Side-chain replacements in a minibinder against a phage tail protein

The target was a phage tail protein from an unclassified Methylobacterium.

Target sequence: MLNLSPAPTEPTWIDLMEGVRLQIRPRSIVHILVSREAAGKAYIEERDAGLLDEASDLRATTAMVIRYARAVIADWSGIGDTNGDPAPVTPENVDALMARWDAYERFDQLVFTPALNANAGQSVDAAA

Starting binder: NLSPAEQARKNFEEFLESMKDLLKRFAKRYKELMEQYKEDGDEDILEEAEEALRQYKMNKKRYIQFKRLYEAFP

In silico complex, binder last:
Amino acid sequence: MLNLSPAPTEPTWIDLMEGVRLQIRPRSIVHILVSREAAGKAYIEERDAGLLDEASDLRATTAMVIRYARAVIADWSGIGDTNGDPAPVTPENVDALMARWDAYERFDQLVFTPALNANAGQSVDAAA
Amino acid sequence: NLSPAEQARKNFEEFLESMKDLLKRFAKRYKELMEQYKEDGDEDILEEAEEALRQYKMNKKRYIQFKRLYEAFP
């Protein structure tokens, strides 16, 4: 049985880590599907270039998570550029944030994994 | 020629097959390390086996989530 409930319609703020907050766009199937495409593309590009190794699956997963971050981060606070001025939300700056393992891991846990489970249609995973 | 959508789905399927192979490698590593541990009682080998098991469990959970995503959408 599918339970229909109102989806969030407004961006929400989360605490990524001390002093850093992200504004996350409402969940959308499109966000997760463009991320799925990025994962497959990253894997195939390495395969075609002859670059597959023991970390290839992790790199493809990382590409998926980062693509999702680019899609859903609308705003943030506590992130500065090299001069200490507030950094704008751009694809390049999202990549730079996600290059930090601590930021990546918390975004994956707090944002990506819940969205993945919800969009995959798994009510069992949502209950866990 | 595949459409762009069909190609993206195929690319992700090939990624999933790679993840499945990774699971087999961690399972094999765990089995081999546990057999060695049973023979010599080396606690460093046991620790390596436990790490292989952690890696297997983490990757299995992610594989199941991605497989479900693959099945849920064209």

All structures and changes in binding were computed, and none was measured.

Step 1 applied S18F+F73H to the starting binder, the initial reference. S18, in helix 1, had touched target Y43 and hydrogen-bonded to D57, while F73, in the C-terminal loop, had rested on target I29, L33 and N119, its backbone bonded to R36. With this pair, predicted binding got better, and the variant became the reference. F18 spread across target Y43, L52, S56 and D57. H73 kept the contacts with target I29, L33 and R36 and bonded to the backbone of N119, and binder L22 and R25 reached target E54. The broader packing of F18 probably helped, though the replacements were not tested separately.

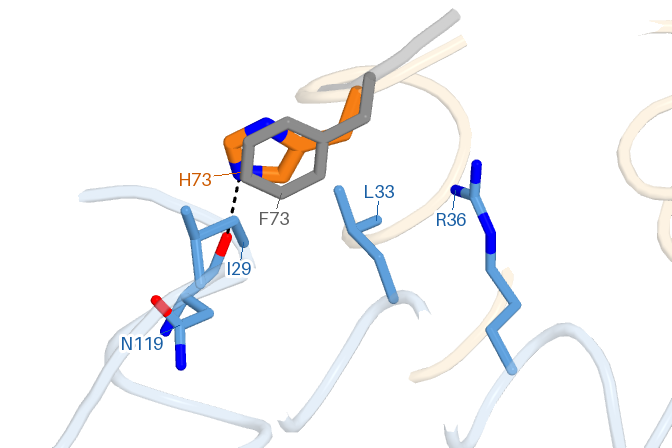
F73H beside target I29, L33, R36 and N119, with the old side chain gray, the new one orange and target residues blue. These views use one predicted model apiece and draw its polar contacts as dashes; the discussion ignores those that don't recur across predictions.

Step 2 tried F66V+P74M. F66, in helix 2, had lain against target T61, M64 and L116, and the terminal P74 had only grazed target R36. The pair seemed strongly unfavorable to predicted binding and was dropped. No reliable bound arrangement emerged. Valine was probably too small to fill the ring's place, and it also suits helices less well.

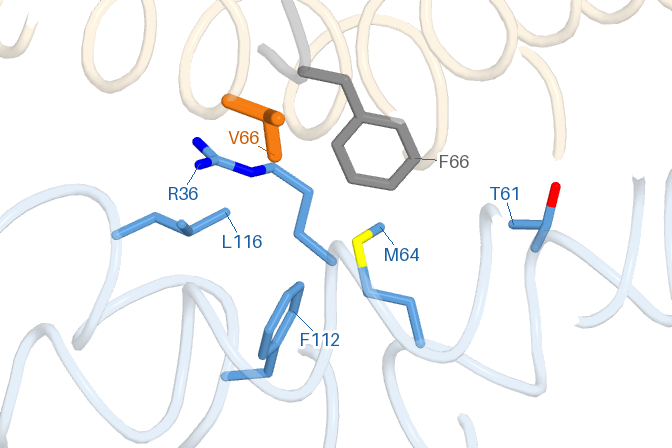
F66V with target R36, T61, M64, F112 and L116.

Step 3 made N59K in helix 2, where the asparagine had hardly reached target D57. The predicted effect on affinity was beneficial, and K59 joined the reference. The lysine lay along target D57, formed a salt bridge with it and hydrogen-bonded to the backbone of E54. A long, positive side chain apparently suited this acidic patch enough to outweigh losses elsewhere, including hydrogen bonds to target T113 and N117.

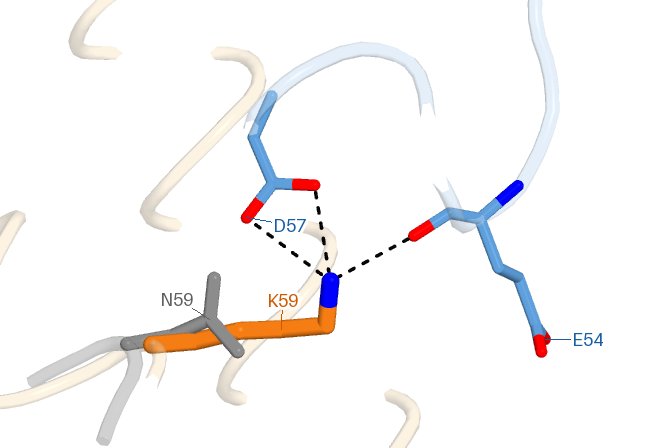
N59K beside target E54 and D57.

Step 4 tried E14D+K59R. E14, in helix 1, had formed a salt bridge with target R47, and K59 had held target D57 and the E54 backbone. On this prediction, the pair made binding little different, so the reference stood. Both new residues preserved those interactions, and R59 also touched target L58. Charge seemed to matter more here than exact length.

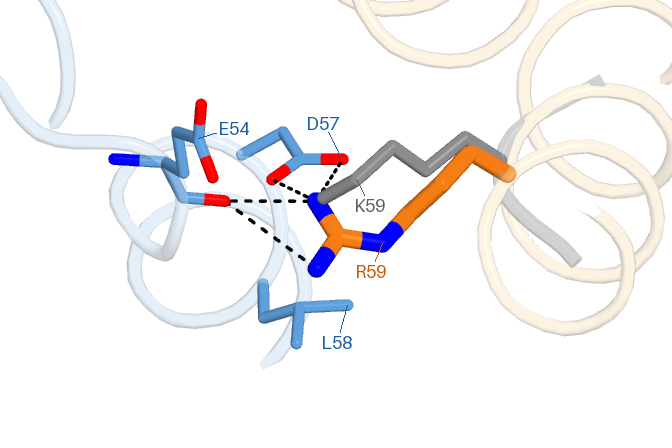
K59R with target E54, D57 and L58.

Step 5 altered the binder by F18Y, at the ring covering target Y43, L52, S56 and D57. Its modelled grip stayed about as it was, and F18 was retained. Tyrosine kept target Y43 and L52 and bonded to the backbone of D53, but no longer lay against S56 or D57. The polar gain may have offset the lost packing.

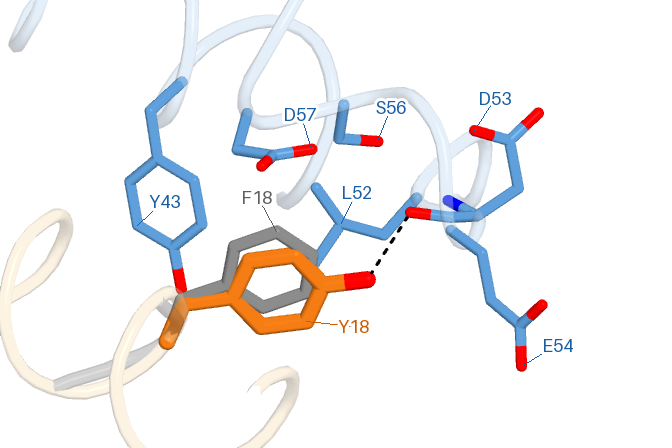
F18Y among target Y43, L52, D53, S56 and D57.

Step 6 made H73T. The histidine had touched target I29 and bonded through its backbone to target R36. In terms of predicted binding, this was neither a gain nor a loss, and H73 stayed. Threonine gave up target I29 but still hydrogen-bonded to R36, as the backbone of binder P74 now did too. A ring appeared dispensable at this loop position.

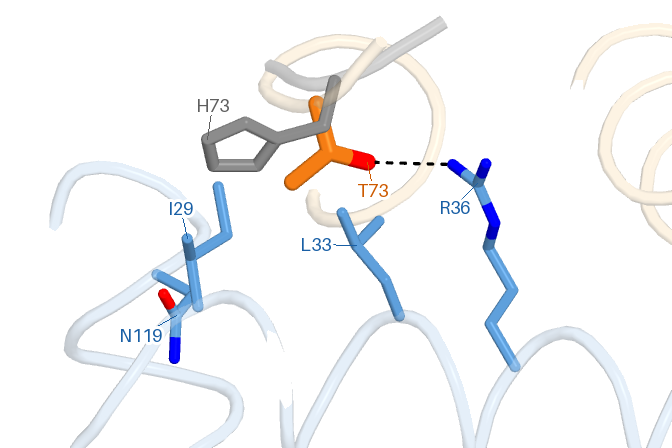
H73T near target I29, L33, R36 and N119.

Step 7 tried F15I+F66M. F15, in helix 1, had sat among target A39, Y43, D57 and A60, and F66 among target T61, M64, F112 and L116. When it came to this pair, computed binding got worse, and neither was kept. I15 reached only target A39 and Y43, and M66 only target T61. Hydrophobic character alone seemed a poor substitute for broad rings, although the cost could not be divided between the positions.

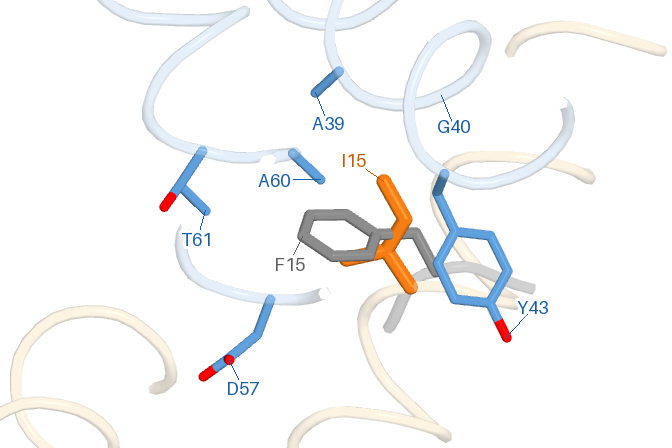
F15I among target A39, Y43, D57 and A60.

Step 8 tested P74M alone, at the terminal proline that brushed target R36. Placed in the reference, it seemed inconsequential for predicted binding and was not adopted. Methionine found no lasting contact with the target. This pointed to F66V as the likely cause of the loss in step 2, although the reference had since acquired K59.

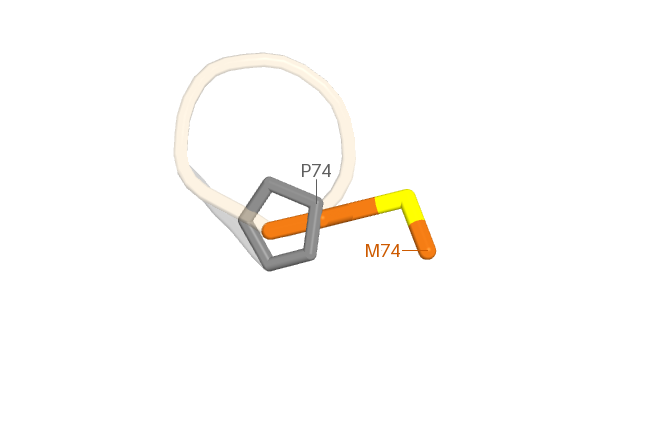
P74M, with no target residue near enough to be drawn.

Step 9 made L69M in helix 2, where leucine had touched target I32, R36, L116 and N119. No appreciable effect on affinity was predicted, and L69 remained. Methionine held all of these but N119, suggesting that a flexible hydrophobic chain of similar size could do much the same job.

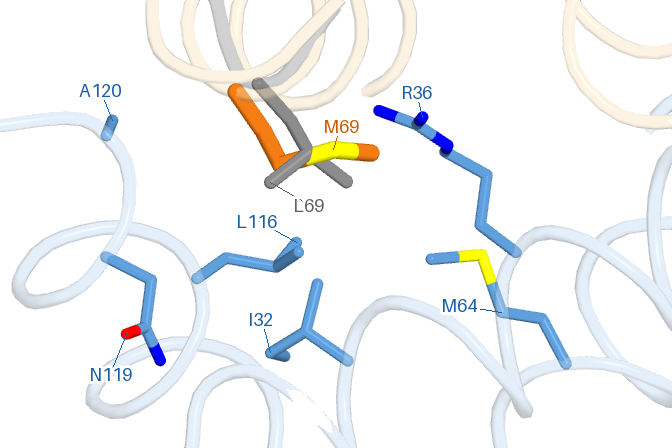
L69M with target I32, R36, L116 and N119.

Step 10 made F12K in helix 1, where the ring had rested on target R36 and A39. On this prediction, the replacement made binding far weaker, and it was discarded. The binder could no longer be placed on the target with any certainty. Lysine probably both removed nonpolar packing and brought a positive charge up against target R36.

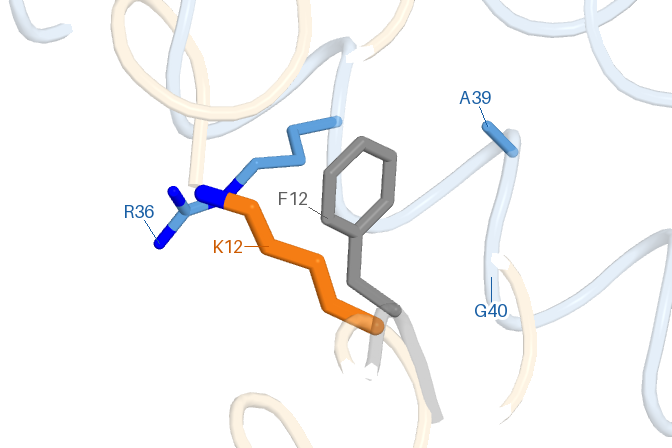
F12K laid onto the reference's pose, beside target R36, A39 and G40.

Step 11 altered the binder by F12H+E14I, replacing the ring on target R36 and A39 and the acid paired with target R47. Its predicted grip was loosened, and the reference was unchanged. H12 touched only target R36, while I14 lost the salt bridge and merely skimmed target Y43, I44 and R47. Binder F15 and F66 also shifted their contacts. The smaller, more polar ring, the missing charge or both could have been responsible.

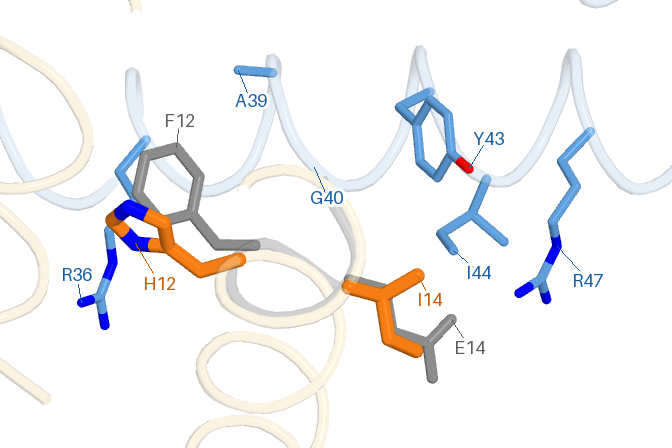
F12H+E14I with target R36, A39, Y43, I44 and R47.

Step 12 tried Q65V+L69V in helix 2. Q65 had leaned on target L116, and L69 on target I32, R36, L116 and N119. In terms of computed binding, the pair was about level with the reference and was not carried forward. Both valines touched target L116, and V69 traded its other partners for target A120. Binder Y70 and H73 picked up target R36 and N119, respectively, perhaps compensating for the shorter side chain.

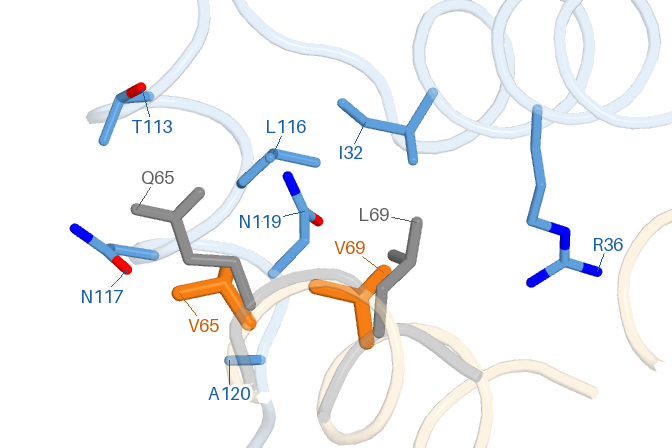
Q65V+L69V near target I32, R36, L116, N119 and A120.

Step 13 tried A8M+K59E. A8, in helix 1, had touched target E37, and K59 had engaged target D57 and the E54 backbone. With these replacements, predicted binding got much worse, and both were dropped. M8 still touched target E37, but E59 lost the lysine's interactions and set a negative charge near target D57. The charge reversal was the likelier cause, consistent with steps 3 and 4, though a contribution from A8M was not excluded.

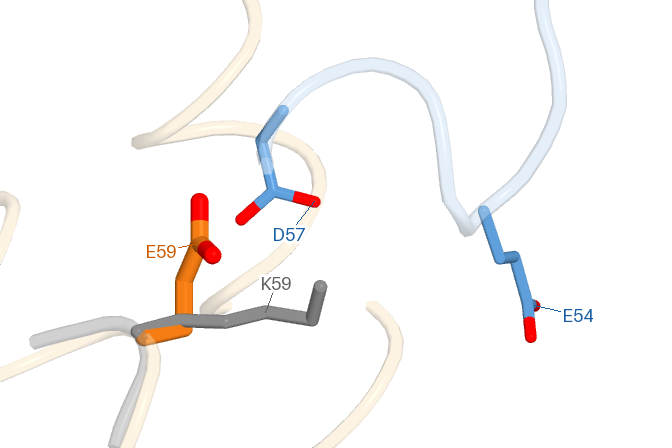
K59E beside target E54 and D57.

Step 14 tried F15L+F66P. F15 had contacted target A39, Y43, D57 and A60, and F66 had contacted target T61, M64, F112 and L116. The pair appeared highly unfavorable to modelled binding and was set aside. The prediction gave no dependable complex from which to read contacts. Losing both rings probably stripped the core of the interface, and proline may also have distorted helix 2.

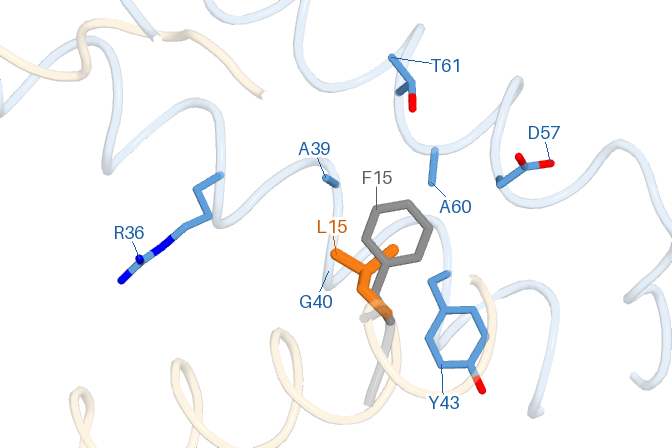
F15L laid onto the reference's pose, among target A39, Y43, D57 and A60.

Step 15 made L69Y, at the leucine lying against target I32, R36, L116 and N119. The expected effect on affinity was negligible, and the leucine was kept. Tyrosine preserved these contacts and added a hydrogen bond to target R36, while binder R25 lost its salt bridge with target E54. These shifts may have cancelled, or the position may simply have been tolerant, as methionine and valine had suggested.

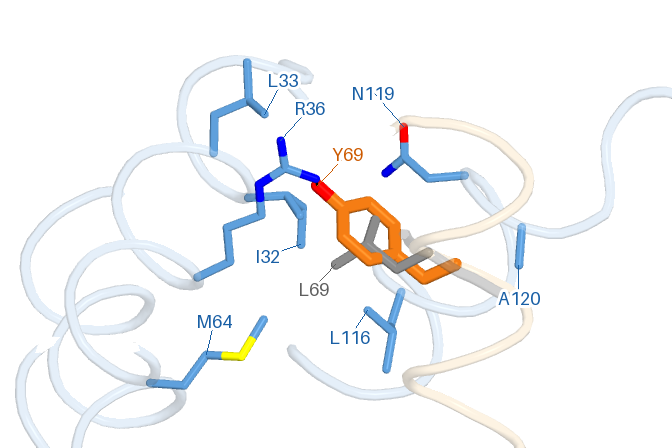
L69Y with target I32, R36, L116 and N119.

Step 16 tried N11H+A72M. N11, in helix 1, had sat against target G40 and I44, and A72, in helix 2, had scarcely met target N119. On this prediction, the pair left binding much the same, and it was not adopted. H11 kept the same partners, and M72 reached target A120 and S123. Added contact at this edge of the site apparently counted for little.

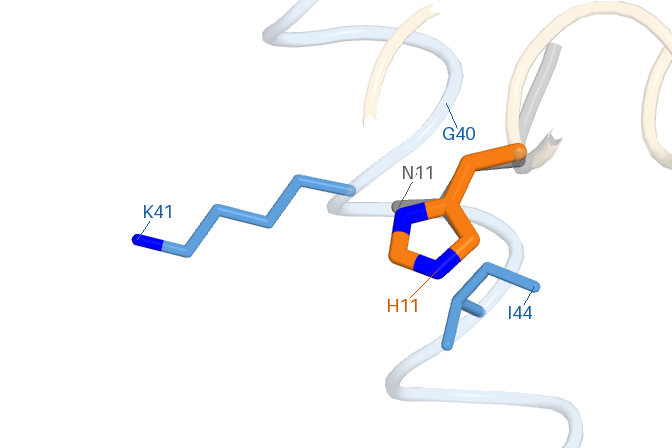
N11H beside target G40, K41 and I44.

The best design was the reference set in step 3, carrying S18F+N59K+F73H. It was predicted to bind far better than the starting binder, with a well-defined interface.

Final binder: NLSPAEQARKNFEEFLEFMKDLLKRFAKRYKELMEQYKEDGDEDILEEAEEALRQYKMKKKRYIQFKRLYEAHP

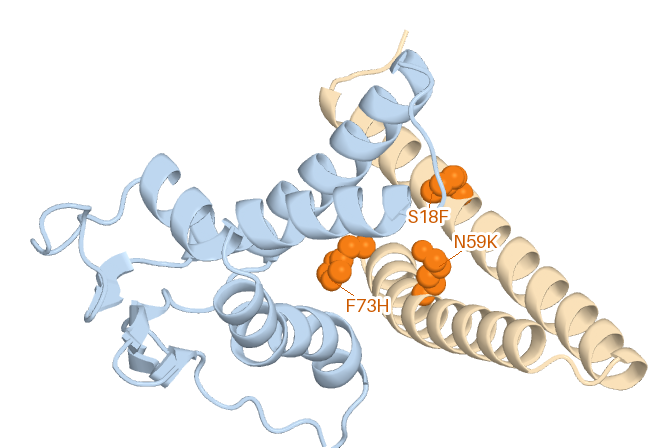
The whole final complex, with the target pale blue, the binder pale orange and the side chains from S18F+N59K+F73H as orange spheres.

Overall, the predictions favored an aromatic core on the binder: F12 against target R36 and A39, F15 against target A39, Y43, D57 and A60, and F66 against target T61, M64, F112 and L116. The evidence for F15 and F66 came only from paired replacements. At binder position 18, phenylalanine and tyrosine served about equally over target Y43 and L52. Around this core the predictions favored complementary charges, with lysine or arginine at binder position 59 facing target D57, and probably an acid at position 14 facing target R47.

Binder positions 11, 65, 69 and 72 to 74 accepted other side chains with little predicted change. The things to avoid appeared to be smaller or more polar substitutes for the core rings, a positive charge at binder position 12, a negative one at 59, and proline within the contacting part of helix 2.